# Mutating a minibinder against an XRE-family HTH domain

The target was the XRE-family HTH domain of a DNA-binding transcriptional regulator from Bacillota.

Target sequence: MRDWLKEIRRQRGYTQEKVAELSNIQRAYYTMIESGNRNPSVSAAKAIGSALGFDWTIFFENKRNETKQNTTSAS

Starting minibinder: MSKREIKREIRRLSRFLDREYNRSLAFIKANFSDGEEFKRNHIRLAEALEPYYAREQELLGMLAAVEAAAAAAGIDDDDQ

All structures and effects described here were computed, so treat them as plausible predictions that no experiment has checked.

## Helix 2 along the target surface

The first mutant was K39F, at a binder lysine that lay against target T57 and F60. The binder bearing K39F was predicted to engage the target less tightly than the starting design, which remained the current lead. The ring reached the same residues, so the contacts did not explain the loss.

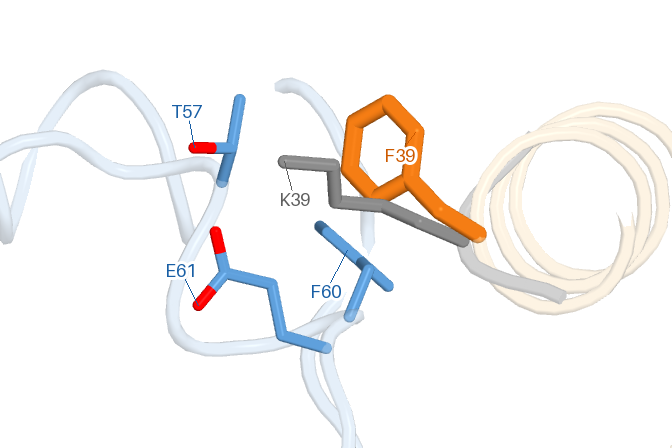
K39F beside target T57, F60 and E61, with the old side chain in gray, the new one in orange and target residues in blue. The close-ups each come from a single predicted structure, whose polar contacts are dashed; the text goes by what most predictions agree on, which may be fewer bonds.

E50R replaced a binder glutamate that hydrogen-bonded to target S43. It seemed to leave predicted affinity far lower, and the binder could not be placed reliably on the target. A longer, positive side chain may have been a poor fit beside that serine.

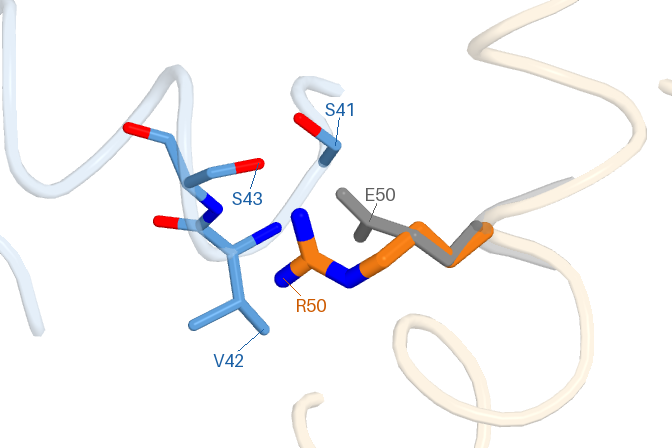
E50R laid onto the earlier design's pose, with target S41, V42 and S43.

H42V removed a binder histidine that rested on target F60 and hydrogen-bonded to its backbone. Following H42V, modelled binding was essentially unaltered, and the mutation was not kept. Valine still touched target F60, suggesting that the hydrogen bond was dispensable.

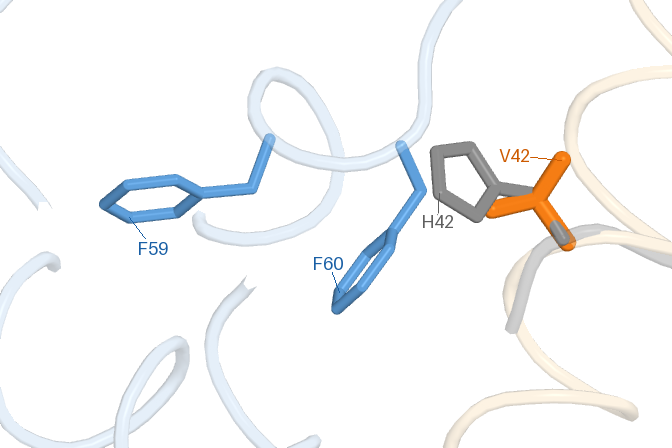
H42V next to target F59 and F60.

F38L shrank a binder side chain that leaned on target E61 and N62. The predicted interaction was largely unaffected, and the current lead stayed. Leucine only grazed target N62, while binder K39 picked up target E61, perhaps compensating.

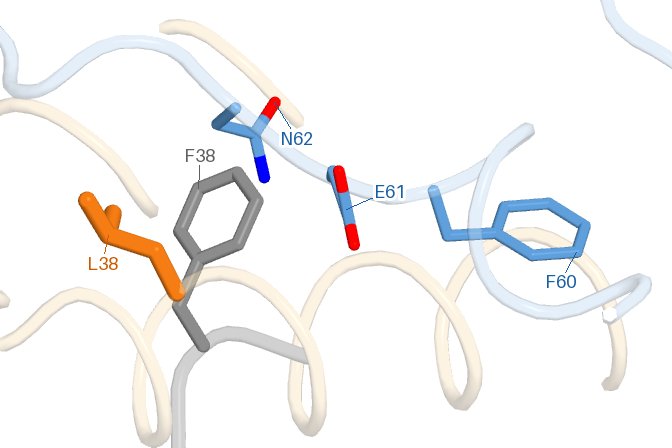
F38L with target F60, E61 and N62.

E47Q+L60I changed binder E47, which touched target V42, and binder L60, which sat against target Q26 and Y29. Computed binding afterward was about the same, and neither mutation was carried forward. Glutamine kept the V42 contact, isoleucine lost Y29, and binder E50 gained a hydrogen bond to the target V42 backbone. These changes may have been minor or may have cancelled out.

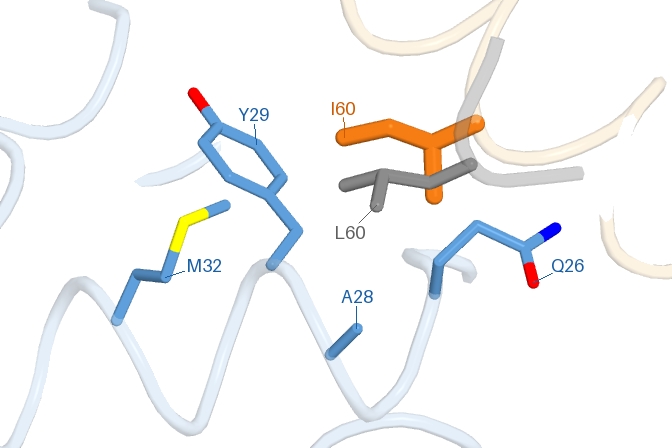
L60I among target Q26, A28, Y29 and M32.

Q57D altered a binder glutamine that lay across target I25, Q26 and Y29 and hydrogen-bonded to the Q26 backbone. With Q57D, predicted binding went up, and this mutant became the current lead. Aspartate kept the hydrogen bond and the I25 and Y29 contacts but no longer packed against Q26. The contacts gave no clear reason for the gain, though a shorter side chain might have lost less freedom in making that bond.

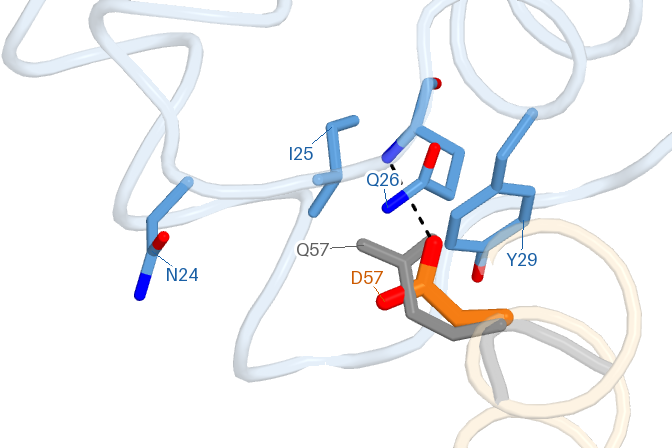
Q57D with target N24, I25, Q26 and Y29.

A46P+L60V changed binder A46, which nestled against target F60, and binder L60, which now touched target Q26, A28 and Y29. The binder bearing both was predicted to engage the target far less tightly than the current lead, and no trustworthy complex emerged. Proline lacks the backbone NH that a helix needs, making it the likelier cause, although neither mutation was tested alone.

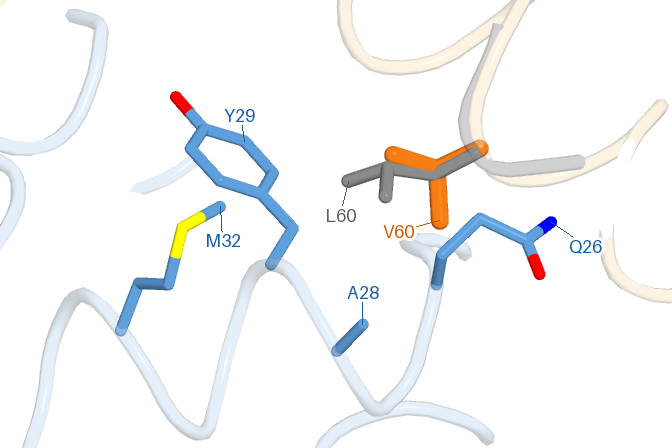
L60V superimposed on the earlier design's pose, with target Q26, A28, Y29 and M32.

I75G removed a side chain near the binder's C-terminus that had no lasting contact with the target. It appeared to leave predicted affinity about where it was, and it was not adopted. Glycine made no steady contact either, so the position probably lay outside the interface.

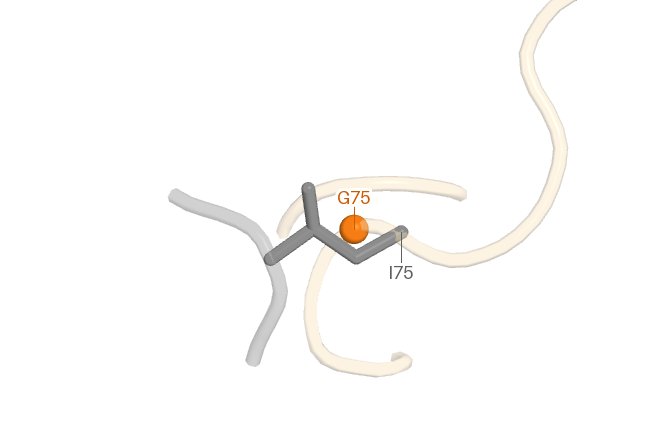
I75G, with no target residue near enough to draw.

E50D shortened the binder glutamate that hydrogen-bonded to target S43. Following this mutation, modelled binding was reduced. Aspartate lost that bond and merely brushed target S41 and V42, while binder D57 lost target I25. Taken with E50R, this suggested that the site needed an acceptor with glutamate's reach, and that negative charge alone was insufficient.

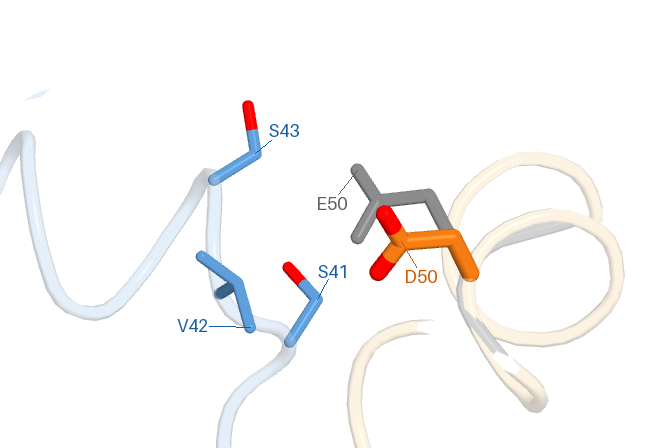
E50D near target S41, V42 and S43.

## Both helices and the target's loops

Y21M+L60F replaced binder Y21, which packed against and hydrogen-bonded to target N39, and binder L60, which covered target Q26, A28 and Y29. The predicted interaction suffered, and the pair was dropped. Methionine scarcely reached N39, whereas phenylalanine kept leucine's partners and added target M32. The lost hydrogen bond may have mattered, but its effect could not be separated from that of the bulkier ring.

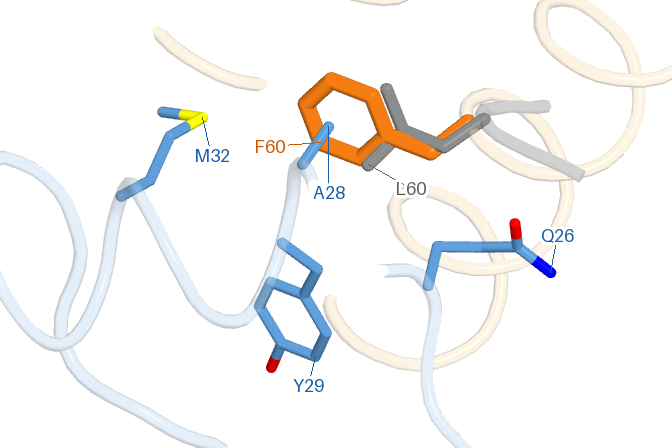
Binder mutation L60F with target Q26, A28, Y29 and M32.

K29R changed a binder lysine in helix 1 that only skimmed target N62. Computed binding after K29R was weaker. The arginine sat close to target R64, so repulsion between like charges was a plausible cause.

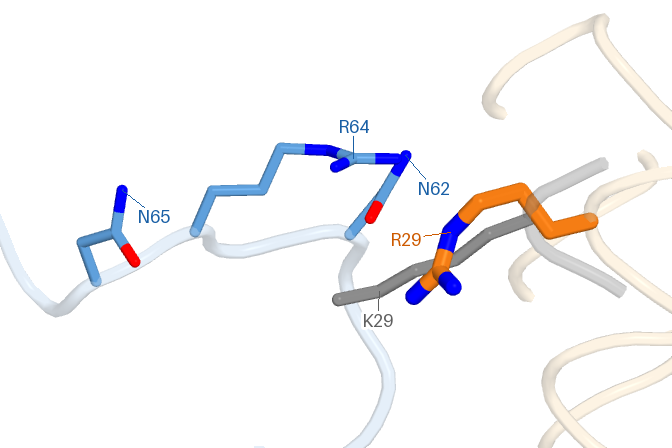
K29R beside target N62, R64 and N65.

F38L came up again, now in the lead carrying Q57D, where binder F38 still rested on target E61 and N62. This time predicted binding went down sharply. Leucine held only N62, binder K39 gained packing and a salt bridge with target E61, and binder L60 lost target A28. These shifts did not readily explain so large a drop, but the result warned against assuming that a mutation tolerated in one background is safe in another.

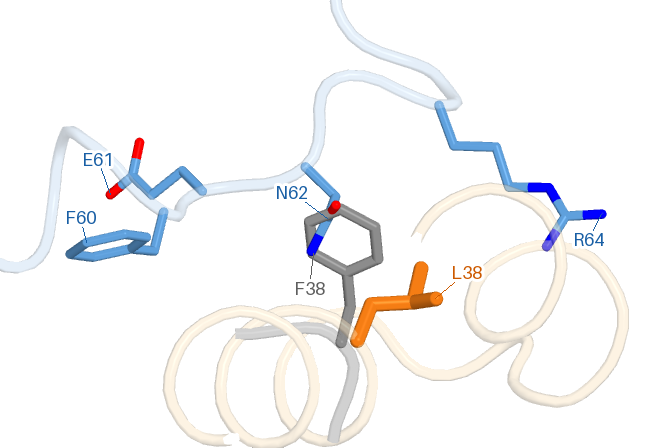
F38L with target F60, E61, N62 and R64.

G61N added a side chain where the binder made only glancing contact with target Q26. The binder bearing G61N was expected to engage the target less tightly than the current lead. Asparagine hydrogen-bonded to Q26, but target R38 lost its salt bridge to binder D18 and its packing with binder Y53, and binder D57 lost target I25. Making room for the new side chain may have shifted the binder at a net cost.

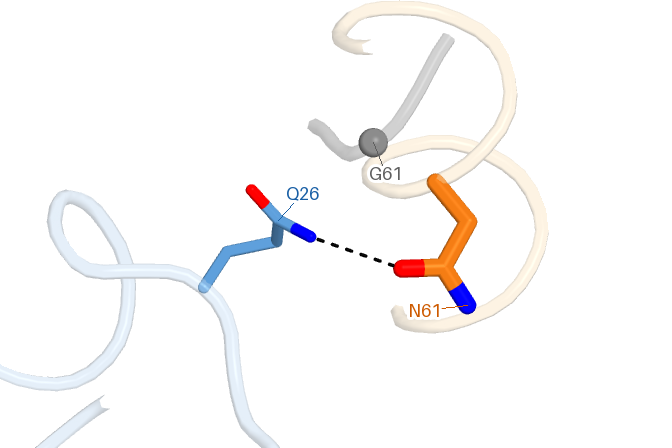
G61N next to target Q26.

E50A+E56K changed binder E50, the hydrogen-bond partner of target S43, and binder E56, which lay against target R38 and formed a salt bridge with it. The pair seemed to leave predicted affinity much lower, with no dependable bound arrangement. Alanine could not have made the side-chain hydrogen bond, and lysine would have brought positive charge toward an arginine, so either or both could have been responsible.

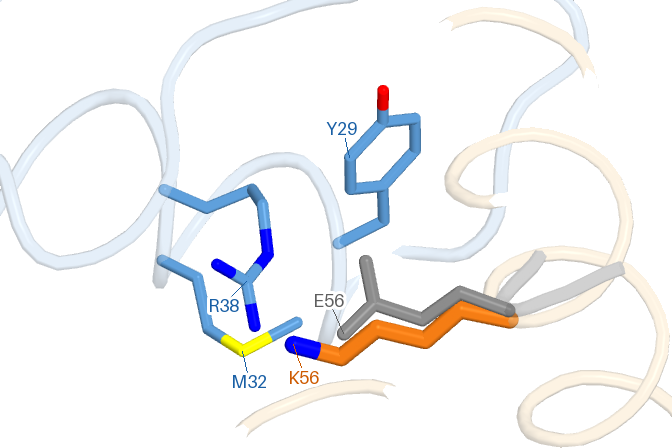
E56K overlaid on the earlier design's pose, with target Y29, M32 and R38.

L25Y replaced a binder leucine in helix 1 that had no consistent target partner. Following L25Y, modelled binding was enhanced, and the mutation joined Q57D in the current lead. Tyrosine lightly touched target N62 and K63, binder K29 gained a hydrogen bond to target N62, and binder D57 settled against target Q26. The longer, polar-tipped side chain probably helped extend the interface toward the target's N62 loop.

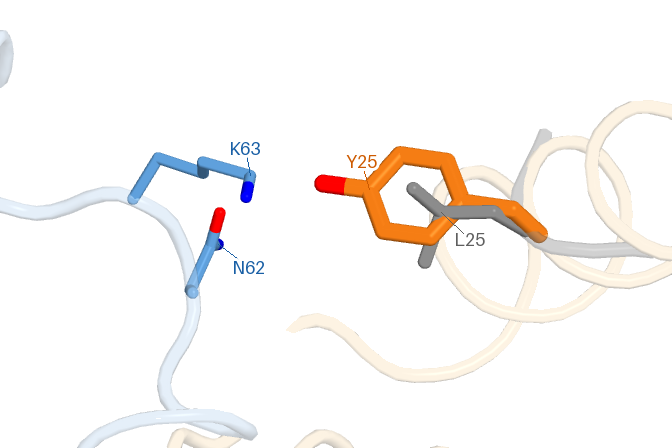
L25Y beside target N62 and K63.

## Around target R38, V42 and F60

Y21E+E47F changed binder Y21, which rested on target N39, and binder E47, which touched target V42. The predicted interaction benefited, and both mutations entered the current lead. Binder E21 formed a salt bridge with target R38, packed against N39 and hydrogen-bonded to the N39 backbone, while binder F47 lay on V42. Binder S14 also gained a backbone hydrogen bond with target R38, and binder I43 reached target T57. An acid facing arginine and a hydrophobic ring facing valine both made chemical sense, but neither could be credited alone.

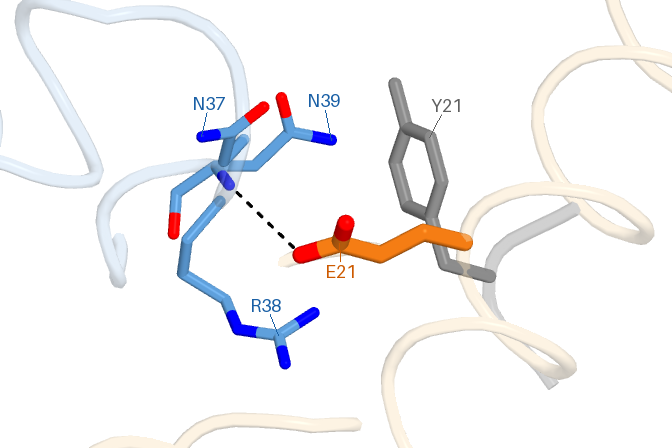
Y21E with target N37, R38 and N39.

H42N replaced the binder histidine that contacted target F60 and hydrogen-bonded to its backbone. Computed binding after H42N was about the same, so histidine stayed. Asparagine preserved both interactions. Along with H42V, this suggested that several side chains could serve here while touching target F60.

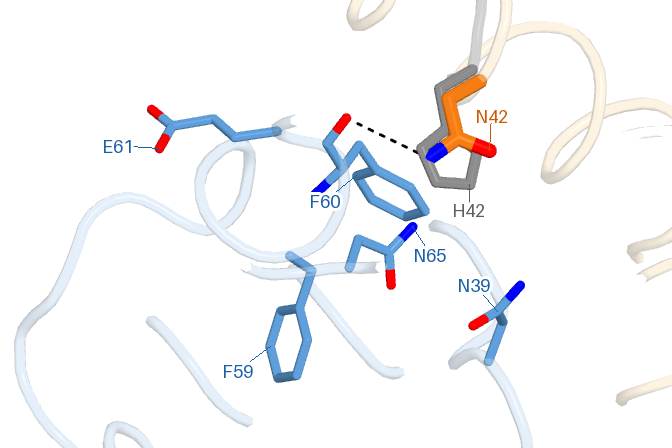
H42N among target N39, F59, F60, E61 and N65.

## The interface as a whole

The best design was Y21E+L25Y+E47F+Q57D. It was predicted to bind far better than the starting design, and its interface was modelled with confidence.

Final sequence: MSKREIKREIRRLSRFLDREENRSYAFIKANFSDGEEFKRNHIRLAFALEPYYAREDELLGMLAAVEAAAAAAGIDDDDQ

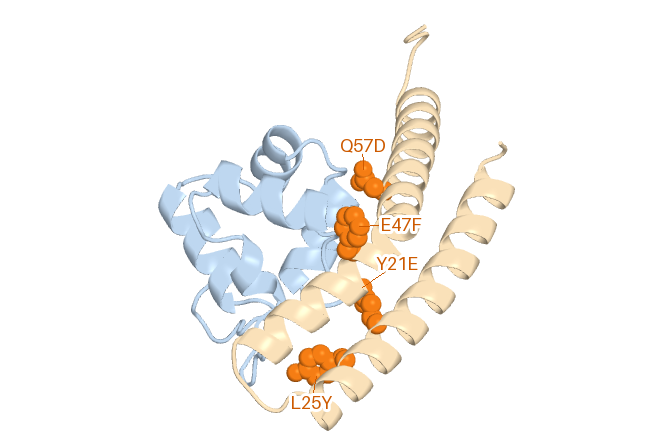
The whole final complex, with the target in pale blue, the binder in pale orange and the side chains that differ from the start as orange spheres.

The predictions favored acidic side chains around target R38, supplied by binder D18, E21 and E56, with binder S14, L17 and Y53 also contacting that arginine. They favored glutamate at binder position 50 to hydrogen-bond with target S43, and aspartate at position 57 against the target Q26 backbone. Tyrosine was preferred to leucine at binder position 25, where it ended up hydrogen-bonded to target N62.

Nonpolar packing came from binder I43 and A46 on target F60, binder F47 on target V42, and binder L60 on target Q26, A28 and Y29. Binder F47 and E21 were supported only as a pair. Phenylalanine was the safer choice at binder position 38 and lysine at 39, while positions 42 and 75 tolerated the changes tried.

The predictions argued against shortening binder E50 or reversing its charge, placing arginine near target R64, and replacing binder G61 with asparagine. Less directly, through double mutants, they also disfavored proline within helix 2 and positive charge facing target R38.